Student: The target is a SnoaL-like domain-containing protein from Betaproteobacteria, possibly just one domain of it: MASSPDSTYARQIGTYLQALERGDVAAICALFAPDAQIHSPFLGWMAPAPFFEKVAAASGQSRITPIDICVSITGARRATGYFVYDWGLKDGSVVTFECVDVFEFDEAGLIERMKIVYDTHPVRDAVGDKYA

The starting binder is a nanobody, numbered sequentially along its chain: QVQLVESGGGLVQAGGSLRLSCAASRSDINILYMGWYRQAPGKQRELVADISSGGRTAYADSVKGRFTIARDNAKNTAYLQMNSLKPEDTAVYYCNALILDRFAVDLWGQGTQVTVSS

The predicted pose of the binder on its target:
């Protein structure tokens, strides 16, 4: 039997973004395969539960504004979610950035790898502009 | 609120044809995929066919070569042409749409009975 249709990946990404906005770690983790891994720019590779527990611990109220969901033209079990993340921190401040999350899926349609891609420039303001 | 309006089911003899239609009640929504799932008594709901806004299709193996899905994006309407029908195709057929309403969410029709007699 062939792998899941592209529409399955789009559904999984939609569910993921909804759960991420509300900080629902259990709902997020239910989308991942048992041995799944997440890569982020500052934390490297981590398992989903400890990763999203760290995110939830640092977060207050967040908002996600989806822009698009893209599927692979190569037939790979890969899709992306493109969105704006207004990440609310516990101190009440908000960090806003555009994200592209790249999802790779197993044959059952669970996420087995996720790479988080975003512009680090807003974070780099704390260390100064080395190109001035 | 968006509803899916289904039509086209019924009773047909084996070897016959039916055409299902499904229209979204609004035209100003972004529908990523439209398609049909089916459920026979005592069985799980299974994908029959879907089609993206760009025309990419997927079909269950059991219907490939017999069923054709098409979509009219201007009318937010999908059509399932079902040829060479078999008694095994007997099921309730549910229209489905994956819409982008801030998030990607599923909409479901109420279902249309298709019965194929031998």
């Amino acid at each position: 039997m062939a792998s899941s249709p592209d529409s399955t990946y789009a559904r999984q990404i939609g569910t993921y973004l909804q759960a991420l906005e509300r900080g629902d770690v259990a709902a997020i983790c239910a989308l991942f395969a048992p041995d799944a891994q997440i890569h982020s720019p500052f934390l490297g590779w981590m398992a989903p539960a400890p990763f999203f527990e760290k995110v939830a611990a640092a977060s207050g109220q967040s908002r996600i504004t989806p822009i698009d969901i893209c599927v692979s033209i190569t037939g790979a079990r890969r899709a992306t979610g493109y969105f704006v993340y207004d990440w609310g921190l516990k101190d009440g401040s908000v960090v806003t950035f555009e994200c592209v999350d790249v999802f790779e899926f197993d044959e059952a349609g669970l996420i087995e790898r996720m790479k988080i891609v975003y512009d680090t420039h807003p974070v780099r303001d704390a260390v100064g502009d080395k190109y001035a | 609120q968006v509803q899916l309006v289904e039509s086209g089911g019924g009773l047909v003899q084996a070897g016959g044809s039916l055409r299902l239609s499904c229209a979204a009640s609004r035209s100003d929504i972004n529908i990523l995929y439209m398609g049909w799932y089916r459920q026979a008594p005592g069985k799980q709901r299974e994908l029959v066919a879907d089609i993206s806004s760009g025309g990419r299709t997927a079909y269950a193996d059991s219907v490939k070569g017999r069923f054709t899905i098409a979509r009219d994006n201007a009318k937010n309407t999908a059509y399932l042409q079902m040829n060479s029908l078999k008694p095994e195709d007997t099921a309730v057929y549910y229209c489905n749409a994956l819409i982008l309403d801030r998030f990607a969410v599923d909409l479901w029709g109420q279902g249309t009975q298709v019965t194929v007699s031998s």

Where do they meet?

Tutor: The site spans the target's N-terminal tail, the helix from D6 to E21, and the strand from R63 to V71. The binder's CDR3 lies against helix and strand, while CDR1 and CDR2 reach the start of the helix. All structures and binding effects here come from a model, with nothing measured. Each step is compared with the parent sequence, the best design up to that point.

Student: What does L98W in CDR3 do?

Tutor: It is predicted to impair binding severely. Leucine rests against the target's A10 and R11. Tryptophan keeps both and reaches I69, but binder Y37 loses its hydrogen bond to R11, and binder R102 and F103 lose contacts with the target's strand. The larger ring probably pushes its neighbours out of place.

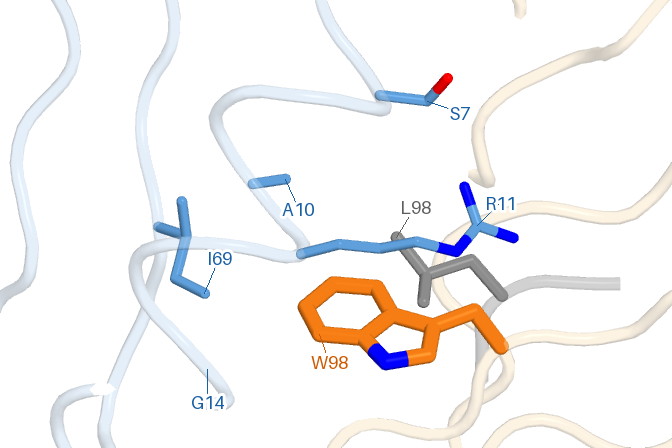
L98W near target A10, R11 and I69, with the old side chain gray, the new one orange and target residues blue. Only one of the repeated predictions is pictured each time, with dashes for its possible hydrogen bonds; only those that persist from model to model count as bonds in the text.

Student: What about Y33F in CDR1, with D101G and F103Y in CDR3?

Tutor: The modelled interaction stays about the same. Binder F33 adds the target's A10 to its contacts with D6 and S7. Binder Y103 retains only Q18, whereas phenylalanine also covered L17, E21 and P66. G101 grazes the target's P66, and binder L100 settles against it. Gains and losses may cancel, and the parent sequence stays.

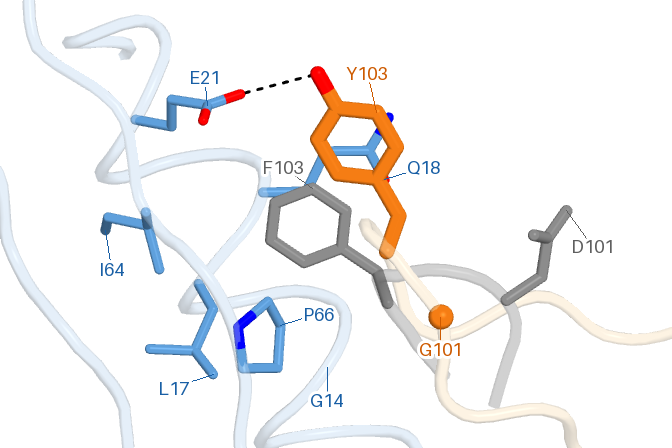
F103Y and D101G near target L17, Q18, E21 and P66.

Student: And N30I, S53R and D101P, one in each CDR?

Tutor: That comes out far behind in the prediction, with no reliable placement of the binder. None of the original residues holds a steady target contact, so the contacts don't explain it. Proline might distort CDR3, but it isn't tested alone.

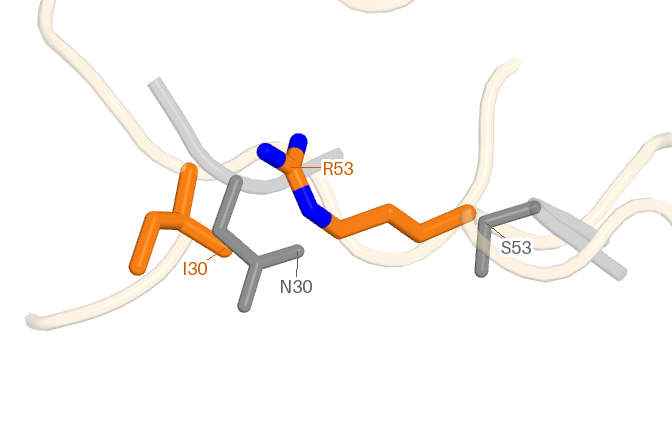
N30I and S53R, with no target residue close enough to draw.

Student: How do Y33F, A104V and V105T fare?

Tutor: The modelled interaction gets stronger, making this the parent sequence. Binder F33 still lies against the target's D6 and S7. V104 fits against the target's G14, which alanine only brushed, while T105 gives up a faint touch on Q18. Glycine leaves room on a helix surface that valine plausibly fills, though the three changes share the credit.

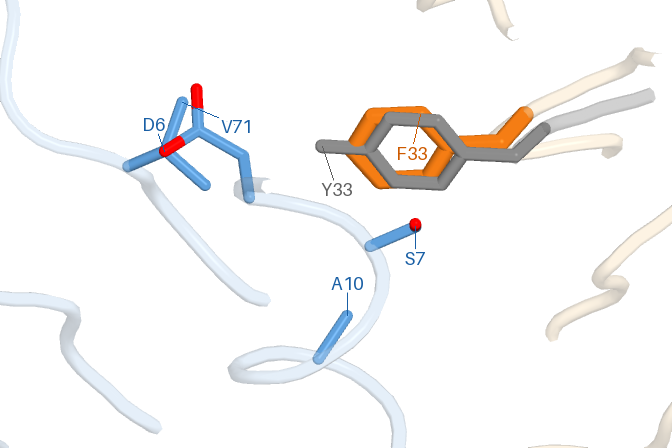
Y33F beside target D6, S7, A10 and V71.

Student: What follows from F103G, V104N and D106L in CDR3?

Tutor: They are expected to hurt badly, and no dependable pose emerges. The binder gives up the ring against the target's L17, Q18, E21 and P66, the valine against G14, and a salt bridge to R11. Those losses can't be weighed separately.

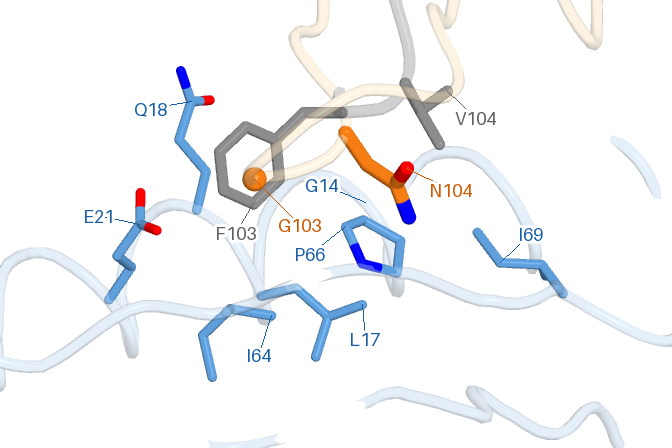
F103G and V104N near target G14, L17, Q18 and P66.

Student: What does L98G do?

Tutor: The modelled interaction gets weaker. Glycine has no side chain to replace leucine's contact with the target's R11. Binder F33 shifts toward R11, and binder S52 bonds to the target's D6, without making up for it. Since tryptophan also falls behind, position 98 seems to need a medium-sized hydrophobic side chain.

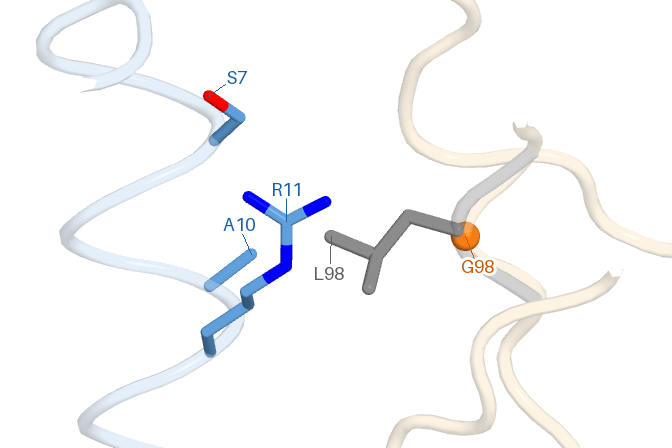
L98G near target S7, A10 and R11.

Student: And R56L in CDR2?

Tutor: It is predicted to improve binding and is carried forward. Arginine made a salt bridge with the target's D6 and a hydrogen bond to the S72 backbone; leucine only skims D6, V71 and S72. Elsewhere, binder L32, F33 and R45 gain contacts with the target's I69, V71 and M1 respectively, while binder F103 leaves E21 and P66. The benefit may come from reseating the binder, since an exposed salt bridge often contributes little.

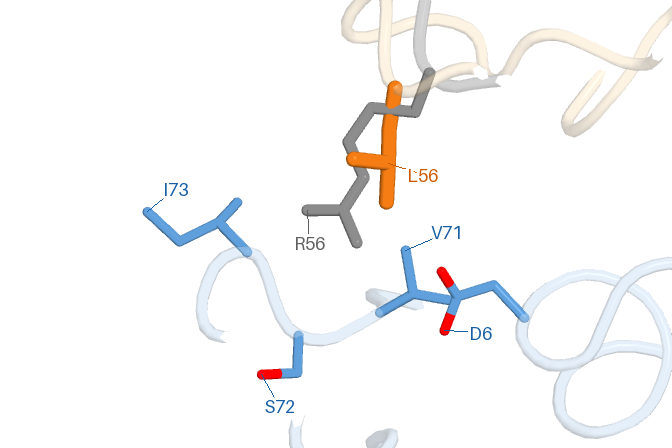
R56L near target D6, V71 and S72.

Student: What happens with L56R, D101G and V104G?

Tutor: The design falls far behind in the prediction. Binder R56 recovers its bonds to the target's D6 and S72, but the pose moves, and binder L32 and F33 leave the target's I69 and V71. G104 loses valine's contacts with the target's R11 and G14, and G101 no longer brushes P66. The restored salt bridge apparently can't offset the lost packing.

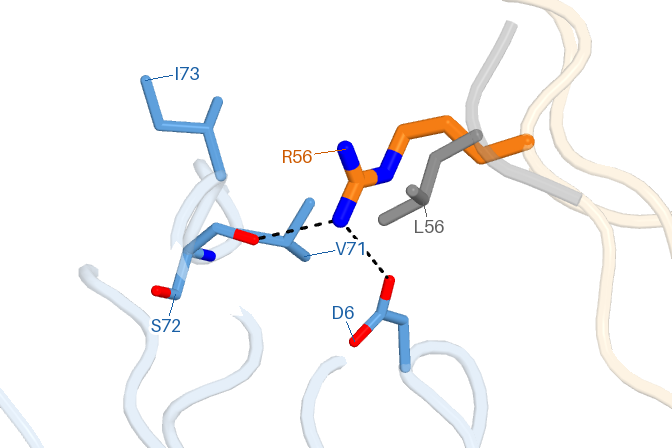
L56R beside target D6, V71, S72 and I73.

Student: And L56R with D101E and D106E?

Tutor: Again the modelled interaction gets much weaker. Binder E106 keeps the salt bridge to the target's R11, and E101 makes no lasting contact. Binder R56 bonds to D6 and S72, while the binder's F33 loses the target's V71, and its Y37 and R45 lose M1. Both reversions open up those V71 and Y37 contacts, which suggests arginine favors a poorer seating, though other changes accompany it.

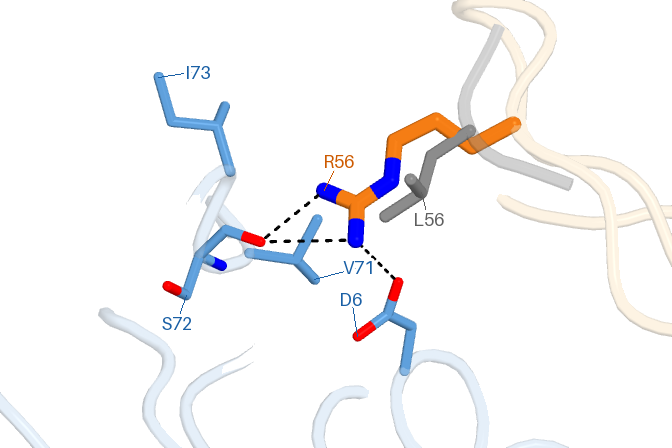
L56R near target D6, V71 and S72.

Student: What about D101S alone?

Tutor: Predicted binding is essentially unchanged, so the parent sequence stays. Both side chains merely graze the target's P66, and the charge here seems dispensable.

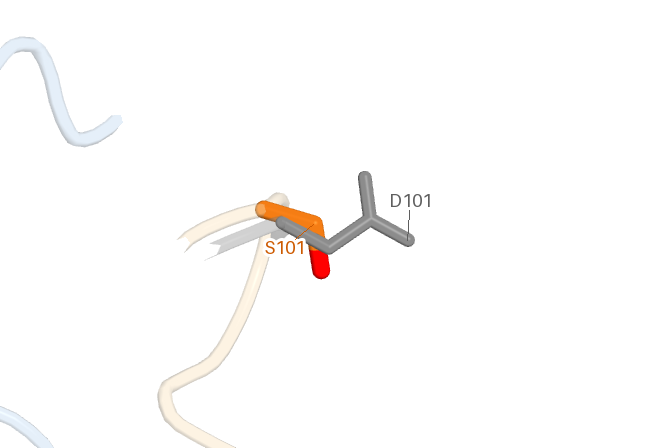
D101S, with no target residue near enough to be shown.

Student: How about L98W, R102Y and F103T?

Tutor: They are predicted to impair binding greatly, leaving no trustworthy pose. Binder R102 had a salt bridge to the target's E21, which tyrosine cannot form, and a hydrogen bond to the I64 backbone. Threonine replaces the ring against the target's L17 and Q18. L98W is already costly alone, so the other two can't be judged.

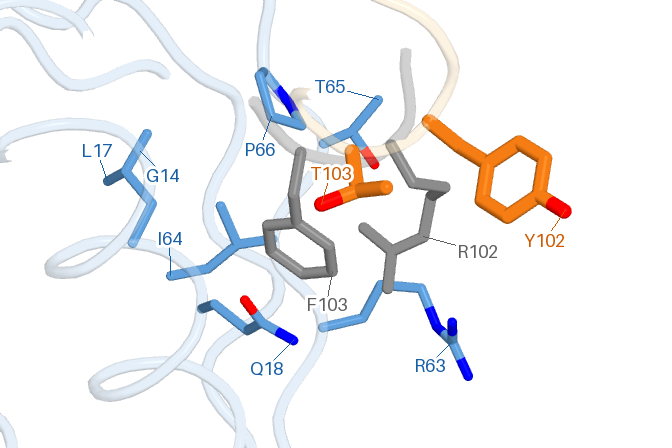
R102Y and F103T laid onto the parent sequence's pose, near target L17, Q18, R63 and I64.

Student: What do D50E and L56I in CDR2 do alongside D106E?

Tutor: They come out behind in the prediction. Binder D50 hydrogen-bonds to the target's S4 and S7; the longer glutamate keeps S7 but trades S4 for the backbone of D6 and S7. I56 meets the target's I73, and E106 still pairs with R11. Binder Y37 and R45 lose their hold on the target's tail, perhaps because the extra length at 50 displaces it.

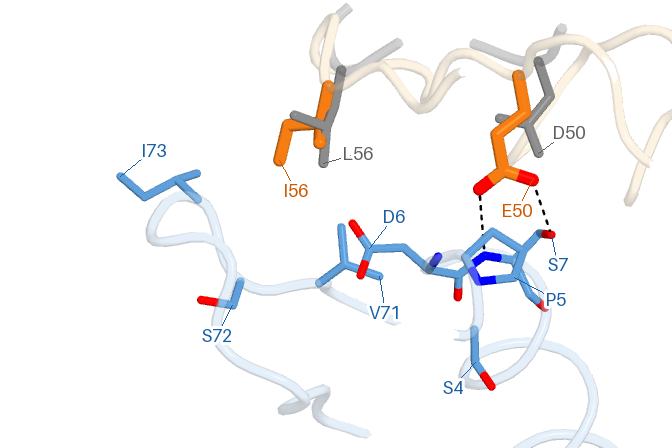
D50E and L56I near target S4, D6, S7 and I73.

Student: And N96D, D101G and F103A?

Tutor: This step is expected to help, and it becomes the parent sequence. Binder N96 hardly reached the target's R11, whereas aspartate forms a salt bridge, joining binder D106 around that positive charge. A103 keeps the target's Q18 but drops L17, G101 still grazes P66, and binder R102 gains a hydrogen bond to T65. The new charge pair is a plausible cause, though it isn't isolated.

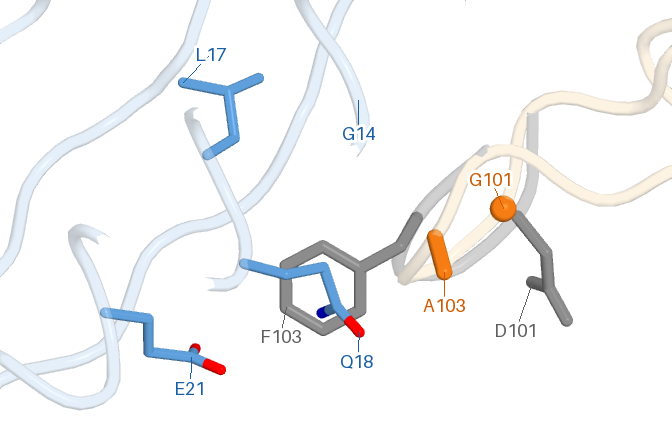
F103A and D101G near target G14, L17, Q18 and E21.

Student: What comes of F33D, L56K and A103L?

Tutor: The modelled interaction gets far weaker, and the binder's position becomes uncertain. Binder F33 covered the target's D6, S7 and V71; aspartate removes that surface and would put a negative charge near D6. That may be the problem, but lysine at 56 and a larger residue facing the target's Q18 could also contribute.

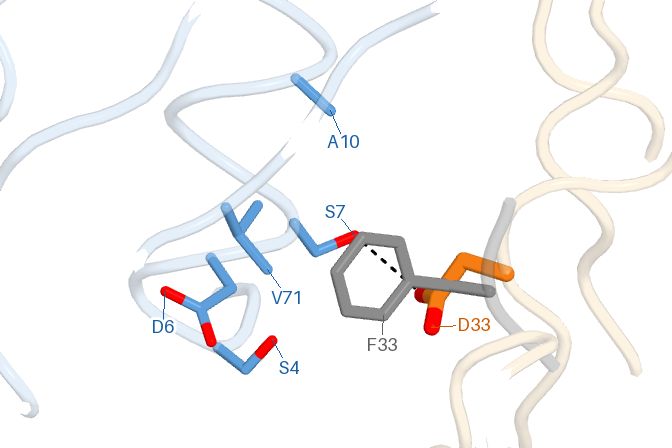
F33D beside target D6, S7, A10 and V71.

Student: What does D50Y do?

Tutor: It is expected to hurt greatly, with no convincing pose. Aspartate's short side chain accepts hydrogen bonds from the target's S4 and S7. A bulky tyrosine probably can't fit there or reproduce that geometry.

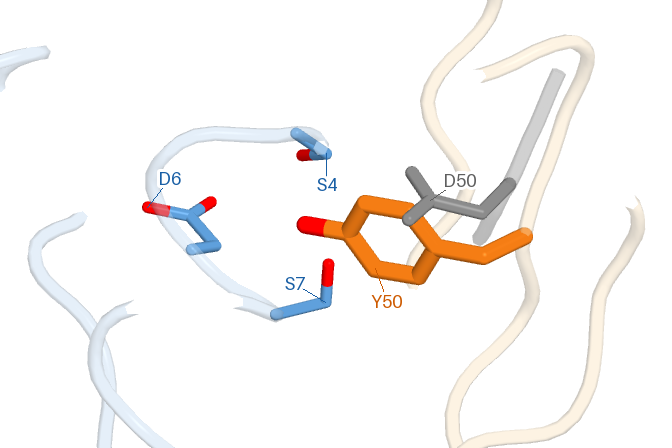
D50Y near target S4, D6 and S7.

Student: And D50E with R102D and A103Q?

Tutor: Together they are predicted to impair binding. Binder D102 only brushes the target's I64 and P66, losing arginine's salt bridge to E21 and hydrogen bonds to I64 and T65. Removing the like-charge pairing with the target's R63 doesn't rescue the design. Q103 still meets the target's Q18, and with E50 the binder's Y37 and R45 again lose the tail.

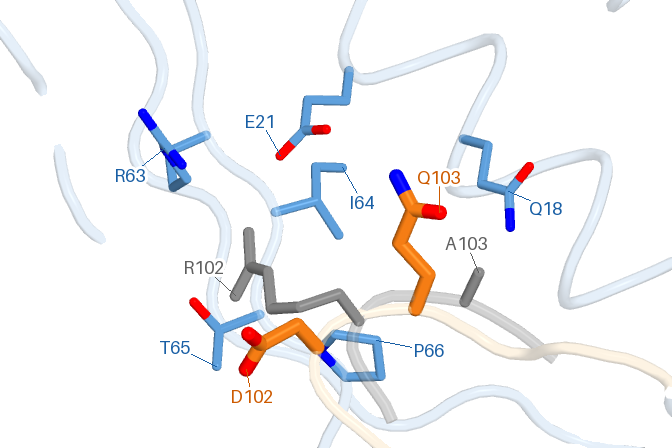
R102D and A103Q near target Q18, E21, R63, I64 and T65.

Student: What about L32Y in CDR1, with D96W and V104T?

Tutor: That lands far behind in the prediction and gives no reliable pose. Tryptophan removes the binder's salt bridge from position 96 to the target's R11, tyrosine adds bulk beside I69, and threonine brings a hydroxyl toward G14. Any of them could contribute.

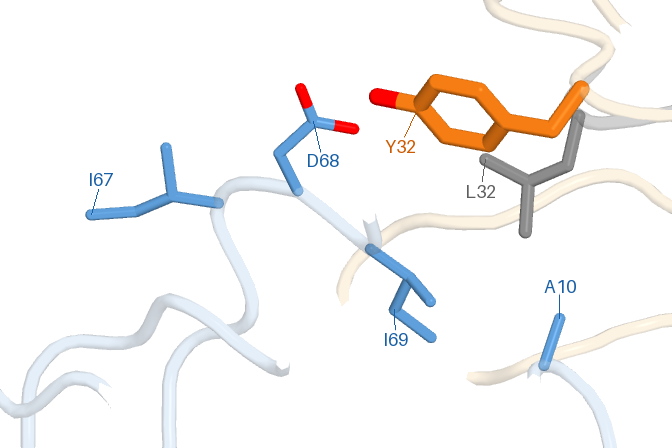
L32Y laid onto the parent sequence's pose, near target A10, D68 and I69.

Student: And L32F alone?

Tutor: The modelled interaction gets much weaker. Both leucine and phenylalanine lie against the target's I69, so the contacts don't explain the drop. A rigid ring may fit less well, which would also agree with the L32Y result.

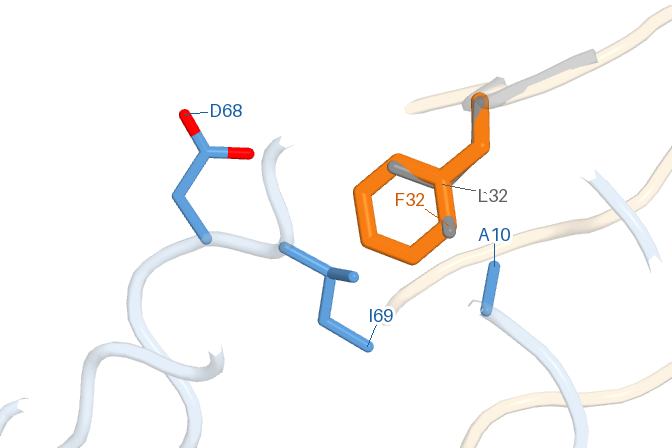
L32F beside target A10, D68 and I69.

Student: Which design is best overall?

Tutor: The one carrying Y33F, R56L, N96D, D101G, F103A, A104V and V105T. It comes out far ahead of the start in the prediction, with a confidently modelled interface: QVQLVESGGGLVQAGGSLRLSCAASRSDINILFMGWYRQAPGKQRELVADISSGGLTAYADSVKGRFTIARDNAKNTAYLQMNSLKPEDTAVYYCDALILGRAVTDLWGQGTQVTVSS

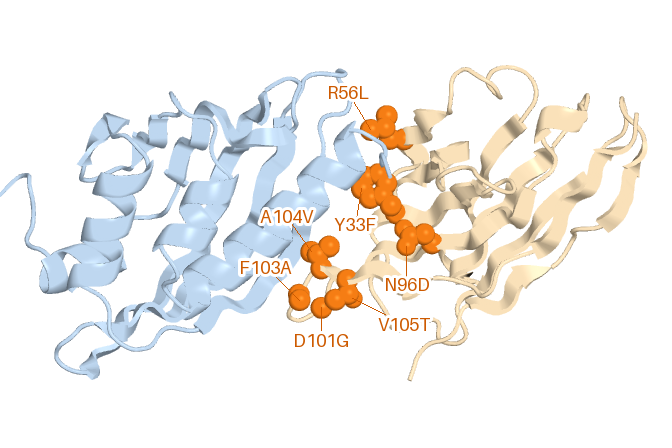
The final complex, with the target pale blue, the binder pale orange and side chains that differ from the start as orange spheres.

Student: So what does this target want from a binder?

Tutor: The predictions favor surrounding the target's R11 with acidic side chains at binder 96 and 106 and a leucine at 98. They favor a short aspartate at binder 50 for the target's S4 and S7, and arginine at binder 102 for E21, I64 and T65. Hydrophobic packing comes from binder L32 against I69, F33 against D6, S7 and V71, and V104 against G14, while framework Y37, R45 and W108 hold the target's M1. Leucine is preferred to arginine at binder 56, position 101 tolerates small residues, and 103 needs no ring.

Single changes argue against aromatic bulk at binder 32, 50 and 98, and against glycine at 98. Less certainly, because these come only in combinations, the predictions disfavor glutamate at 50, acids at 33 or 102, and glycine at 104.